The target, a KTSC domain-containing protein from Pseudomonadota, offers the binder a surface of strands and neighbouring loops, where aromatic side chains and prolines lie among charged residues. The binder is an antibody Fv.

Target sequence: MNTETKERPVIAMDKVESSQIAAIGHHPETNTLAIQFAARSGTGSIYHYSNFTAEDFAAFKGAESIGSHFGKVIKPNPEKYPFVKVWPALPEAV

Starting design: VH: EVQLVESGGGLVQPGGSLRLSCAASGFEIEDAFIHWVRQSPGKGLEWVARIFLEFDIIRYADSVKGRFTISADTSKNTAYLQMNSLRAEDTAIYYCSRDSLERTGIHAYWGQGTLVTVSS VL: DIQMTQSPILLSASVGDRVTITCRASQDIQNSVAWYQQRTNGSPRLLIYSASRRQSGVPSRFSGSRSGTDFTLTISSLQPEDIADYYCQQKGSAPYTFGAGTKVEIK

All structures and binding effects here are model predictions, not experimental findings. Numbering runs sequentially along each chain, without a standard antibody scheme. Each variant is built on and compared with the parent, the best design so far.

## Heavy-chain L101Y

Heavy-chain Leu101, in CDR-H3, packs against the target's Leu90. What does L101Y do?

The edit is predicted to be beneficial and is carried forward. Tyr101 keeps the same partner, and its broader ring may cover the exposed leucine better.

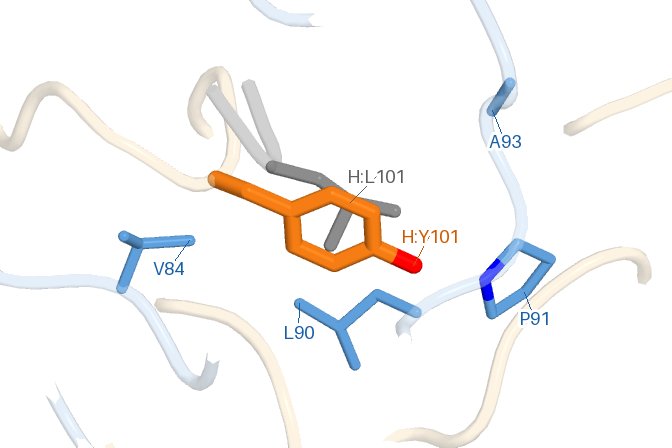
Heavy-chain L101Y near target Leu90 and Pro91, with the old side chain gray, the new one orange and the target blue. In every panel, a dashed line is a polar contact in that particular model; a bond that most other predictions lack is treated as absent in the text.

## Heavy-chain F52W

In CDR-H2, heavy-chain Phe52 rests on the target's Phe83. How does F52W fare?

Predicted affinity is far lower, and the parent stays. No reliable binding pose emerges, perhaps because the larger indole does not fit here.

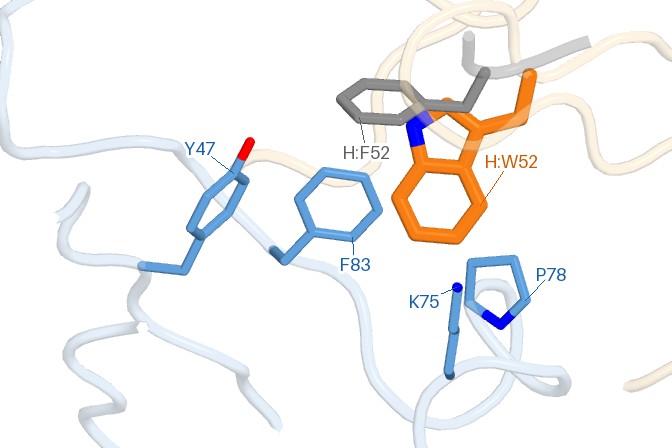
Heavy-chain F52W with target Tyr47, Pro78 and Phe83.

## Heavy-chain D31F

Heavy-chain Asp31, in CDR-H1, forms a salt bridge with target Lys85 and touches Leu90. What follows from D31F?

It is predicted to be roughly neutral and is not kept. Phe31 packs against both residues, while heavy-chain Arg98 and Tyr101 reach target Glu92. The added contacts may simply offset the lost charge pair.

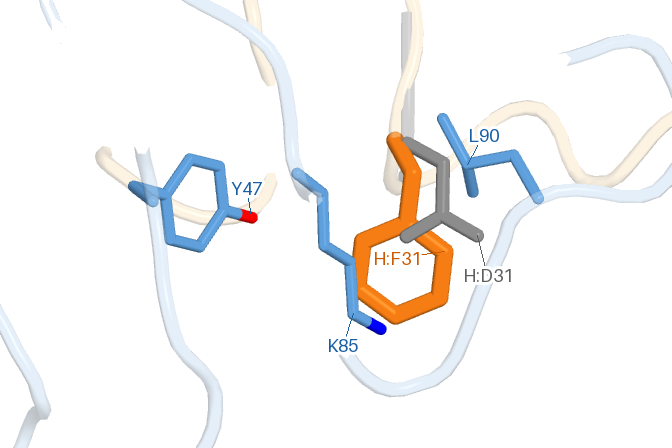
Heavy-chain D31F with target Tyr47, Lys85 and Leu90.

## Heavy-chain F55M and I57R

Within CDR-H2, heavy-chain Phe55 lies against target Phe37, Tyr47, Lys75 and Phe83, and heavy-chain Ile57 shares the last two. What if F55M and I57R are combined?

The pair is predicted to weaken binding greatly and is dropped. The model cannot place this variant with confidence. Losing a ring from the aromatic patch could be responsible, as could putting a positive charge near Lys75.

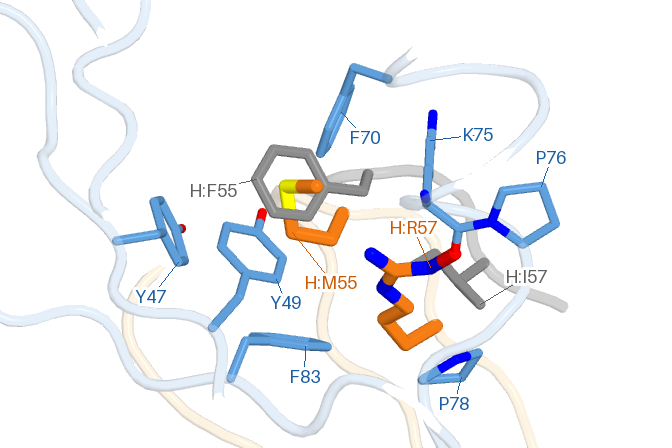
Heavy-chain F55M and I57R with target Tyr47, Lys75 and Phe83.

## Heavy-chain D31Y, E54I and Y109V

On the heavy chain, Asp31 pairs with target Lys85, Glu54 grazes target Tyr47, and Tyr109 starts out against target Ala93. How do D31Y, E54I and Y109V act together?

They are predicted to be strongly deleterious, so the parent stands. No dependable pose is found. Since position 31 tolerates phenylalanine, suspicion leans toward the other edits, though none is isolated.

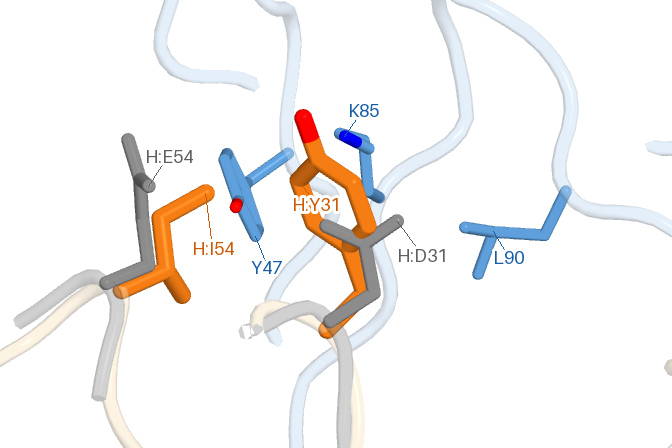
Heavy-chain D31Y and E54I, laid onto the parent's pose, with target Tyr47, Lys85 and Leu90.

## Heavy-chain T104P and light-chain K91Y

Heavy-chain Thr104, in CDR-H3, only brushes target Pro78, as light-chain Lys91, in CDR-L3, does target Glu79. What comes of T104P with K91Y?

Predicted affinity is higher, and both edits join the parent. Pro104 packs on Pro78, whereas Tyr91 remains marginal. Heavy-chain Arg103 gains target Pro82, and heavy-chain Arg98 and Tyr101 engage target Glu92. Proline may stiffen the loop in a useful shape, but the tyrosine could also contribute.

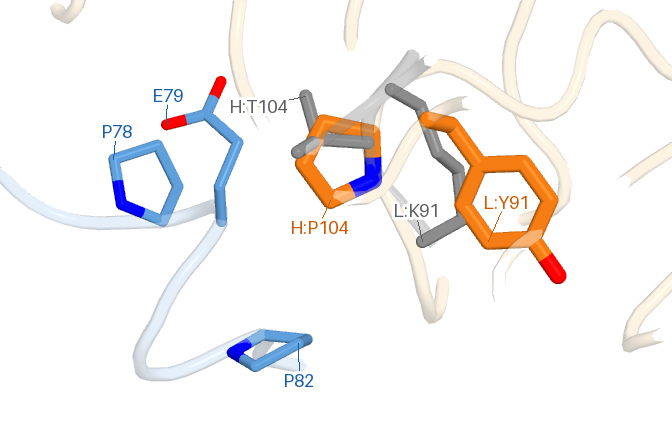
Heavy-chain T104P and light-chain K91Y with target Pro78, Glu79 and Pro82.

## Heavy-chain F55L and I106L

Heavy-chain Phe55 occupies the aromatic patch, while heavy-chain Ile106, in CDR-H3, has no lasting target contact. What is the effect of F55L with I106L?

This variant is predicted to weaken binding and is set aside. Leu55 still meets target Phe37, Tyr47 and Phe83, with a backbone hydrogen bond to Lys75, and Leu106 stays out of contact. Heavy-chain Glu54 gains hydrogen bonds to target Ser45 and Tyr47, but heavy-chain Ile57 loses target Pro78 and Arg103 loses Pro82. Leucine may fill the patch less well, or I106L may alter CDR-H3.

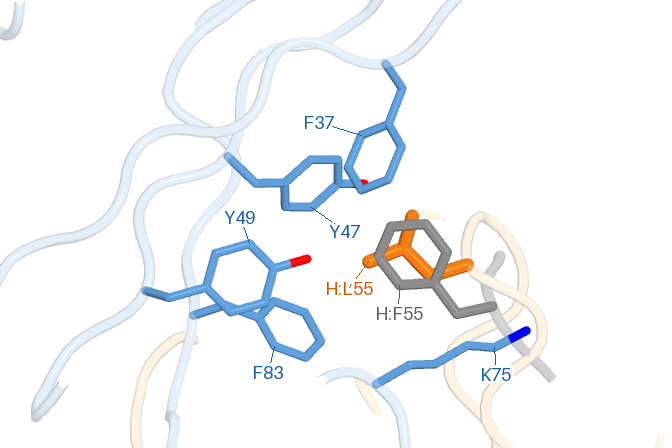
Heavy-chain F55L with target Phe37, Tyr47, Lys75 and Phe83.

## Heavy-chain F55V and Y101F

Heavy-chain Tyr101 now touches target Leu90 and Glu92, and heavy-chain Phe55 still covers the patch around target Phe83. Where do F55V and Y101F lead?

Predicted affinity is much lower, and neither is retained. The pose becomes uncertain. Valine's short reach seems a likelier cause than the loss of a hydroxyl, although the edits are not separated.

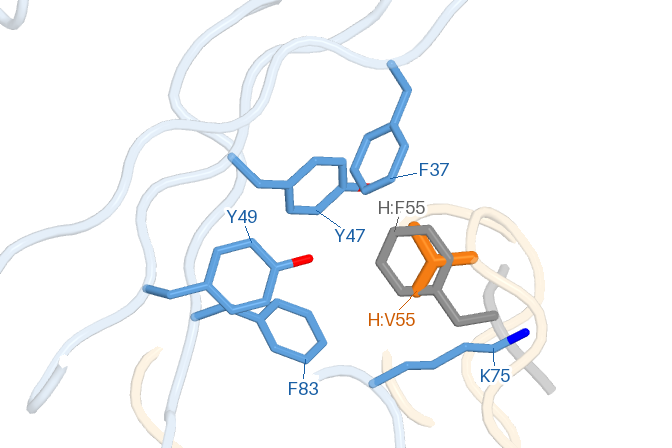
Heavy-chain F55V with target Phe37, Tyr47, Lys75 and Phe83.

## Heavy-chain E102D, R103N and G105L

In heavy-chain CDR-H3, Glu102 pairs with target Arg8 and touches Val84, Arg103 rests on target Pro82, and Gly105 has no stable contact. What do E102D, R103N and G105L bring?

Together they are predicted to strengthen binding, giving a new parent. Asp102 keeps the salt bridge, Asn103 leaves the interface, and Leu105 packs against target Pro78 and Glu79. Heavy-chain Pro104 takes up Pro82, while the Glu92 contacts disappear. Leucine plausibly fills space that glycine left empty, but the gain belongs to the set.

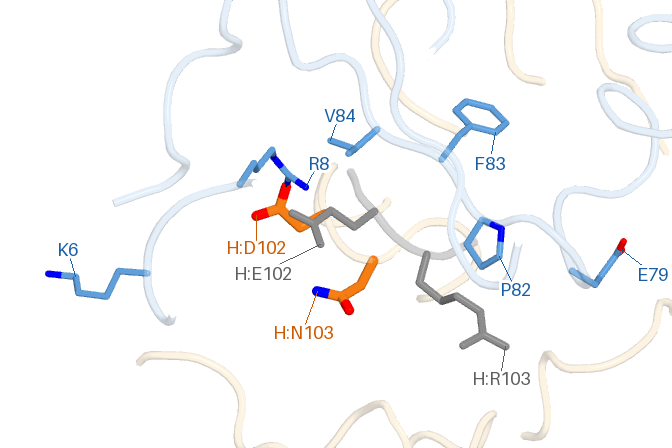
Heavy-chain E102D and R103N with target Arg8, Pro82 and Val84.

## Heavy-chain F55L and I106L with light-chain G92S

Heavy-chain Phe55 sits in its aromatic patch, heavy-chain Ile106 is off the interface, and light-chain Gly92 skims target Glu79. How do F55L and I106L behave in this parent, alongside G92S?

The combination is predicted to be deleterious and is discarded. Leu55 repeats its earlier contacts, Leu106 makes none, and Ser92 hardly reaches Glu79. Heavy-chain Glu54 gains polar links to target Ser45, Tyr47 and Lys85, which apparently cannot make up for the edits' cost.

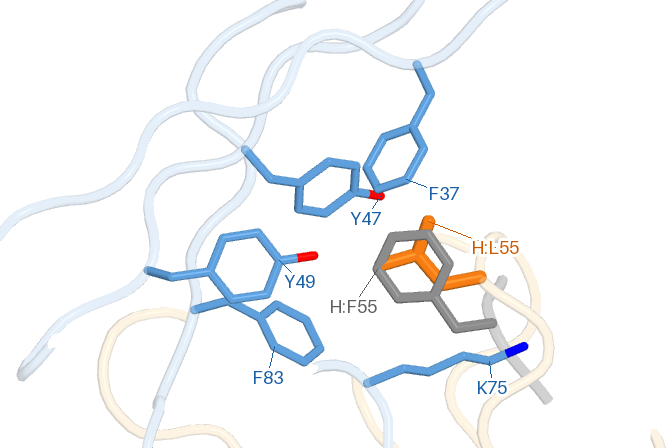
Heavy-chain F55L with target Phe37, Tyr47, Tyr49 and Phe83.

## Light-chain Y96W

Light-chain Tyr96, in CDR-L3, both packs against target Glu79 and hydrogen-bonds to it. What happens with Y96W?

It is predicted to weaken binding sharply, and tyrosine stays. Trp96 keeps the packing but loses the hydrogen bond, even as heavy-chain Arg59 gains a salt bridge to Glu79. The tyrosine hydroxyl probably meets the carboxylate at a position the indole nitrogen cannot match.

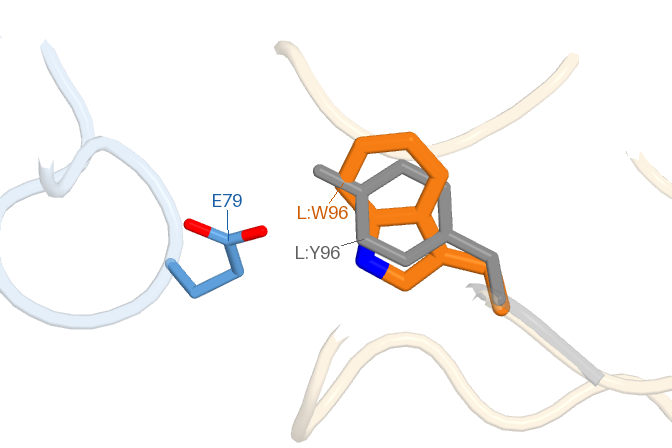
Light-chain Y96W with target Glu79.

## Heavy-chain F52Y and I106L

Heavy-chain Phe52 contacts target Phe83, and heavy-chain Ile106 has no steady partner. What does F52Y do together with I106L?

Predicted affinity is lower, leaving the parent in place. Tyr52 keeps Phe83 and adds packing and a hydrogen bond with target Tyr47, but heavy-chain Phe55 loses Phe83. The hydroxyl may disturb the aromatic cluster. Leu106 again touches nothing steadily, yet every variant carrying it is predicted to be weaker, so it may share the blame.

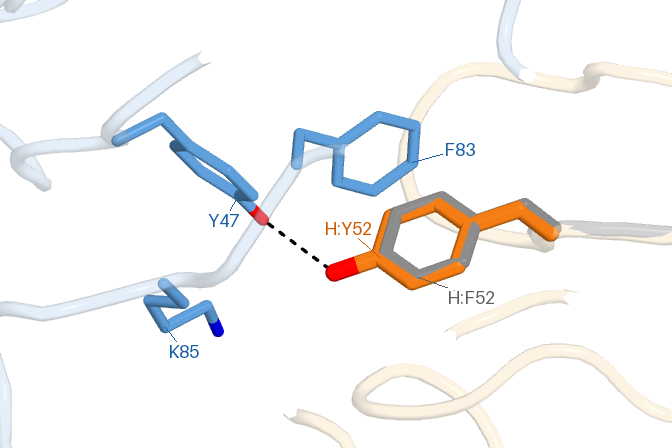
Heavy-chain F52Y with target Tyr47, Phe83 and Lys85.

## Heavy-chain F55D and Y101R

Heavy-chain Phe55 faces the target's aromatic patch, and heavy-chain Tyr101 lies on target Leu90. What results from F55D with Y101R?

These edits are predicted to be severely deleterious and are not adopted. No trustworthy pose remains. Both put a charge against a largely nonpolar surface, where shedding water is likely to be costly.

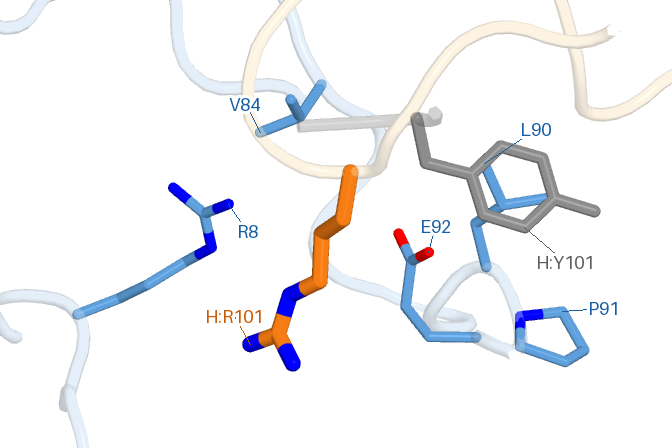
Heavy-chain Y101R with target Arg8, Leu90 and Glu92.

## Heavy-chain P104W and L105Y

Heavy-chain Pro104 packs on target Pro82, and heavy-chain Leu105 on target Pro78 and Glu79. How does the interface respond to P104W and L105Y?

Predicted affinity falls steeply, so the parent is unchanged. The pose shifts: Trp104 meets Pro78, Tyr105 makes only glancing contact, and heavy-chain Phe33 loses Pro78. The rings may be too bulky here, and losing proline may loosen the loop.

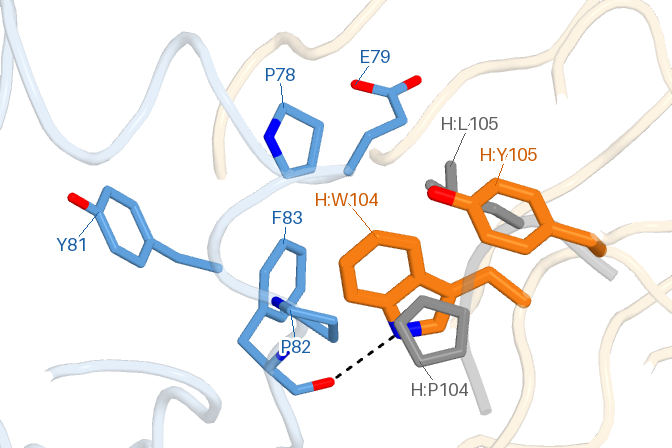
Heavy-chain P104W and L105Y with target Pro78, Glu79 and Pro82.

## Heavy-chain F52I

Heavy-chain Phe52 sets its ring against target Phe83. What does the aliphatic edit F52I do?

It is predicted to weaken binding greatly and is rejected. Ile52 touches both Pro78 and Phe83 of the target, but heavy-chain Phe33 loses Pro78 and heavy-chain Ile57 loses Phe83. With the tryptophan and tyrosine results, this suggests that phenylalanine's particular size and flat shape help its neighbours pack.

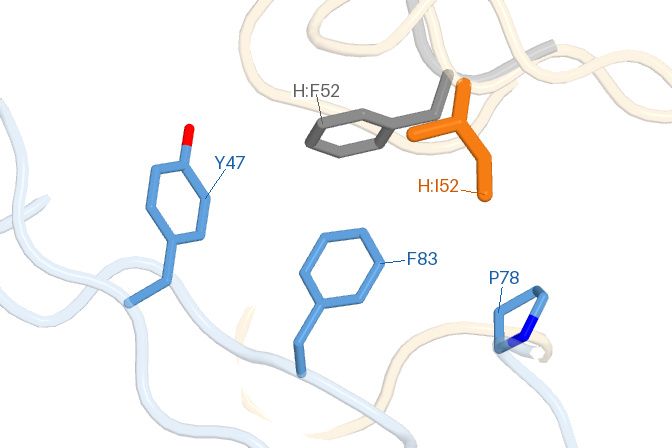
Heavy-chain F52I with target Tyr47, Pro78 and Phe83.

## What this target wants

The best design carries heavy-chain L101Y, E102D, R103N, T104P and G105L, plus light-chain K91Y. Its predicted affinity is far higher than the starting design's, and its interface is modelled with confidence.

Final design: VH: EVQLVESGGGLVQPGGSLRLSCAASGFEIEDAFIHWVRQSPGKGLEWVARIFLEFDIIRYADSVKGRFTISADTSKNTAYLQMNSLRAEDTAIYYCSRDSYDNPLIHAYWGQGTLVTVSS VL: DIQMTQSPILLSASVGDRVTITCRASQDIQNSVAWYQQRTNGSPRLLIYSASRRQSGVPSRFSGSRSGTDFTLTISSLQPEDIADYYCQQYGSAPYTFGAGTKVEIK

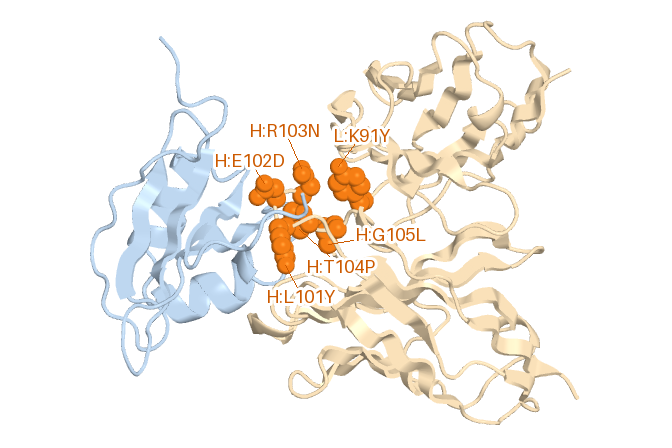
The final complex, with the target pale blue, the binder pale orange and side chains that differ from the start as orange spheres.

The predictions favor a hydrophobic core around target Phe83, made of heavy-chain Phe33, Phe52, Phe55 and Ile57, with Phe55 extending to target Phe37, Tyr47 and Lys75. In CDR-H3, they favor tyrosine at 101 against target Leu90 and, as parts of combined edits, proline at 104 and leucine at 105 along the target's Pro78 to Pro82 loop.

Around this core, target Glu79 takes a hydrogen bond from light-chain Tyr96 and a salt bridge from heavy-chain Arg50. Target Arg8 pairs with an acid at heavy-chain 102, and target Lys85 with heavy-chain Asp31, where phenylalanine does about as well.

The predictions argue against replacing heavy-chain Phe52 or light-chain Tyr96. On evidence from combined edits, they also disfavor non-aromatic residues at heavy-chain 55, leucine at 106, and large rings at 104 and 105. New contacts at the rim are no assurance of higher predicted affinity when the central packing is disturbed.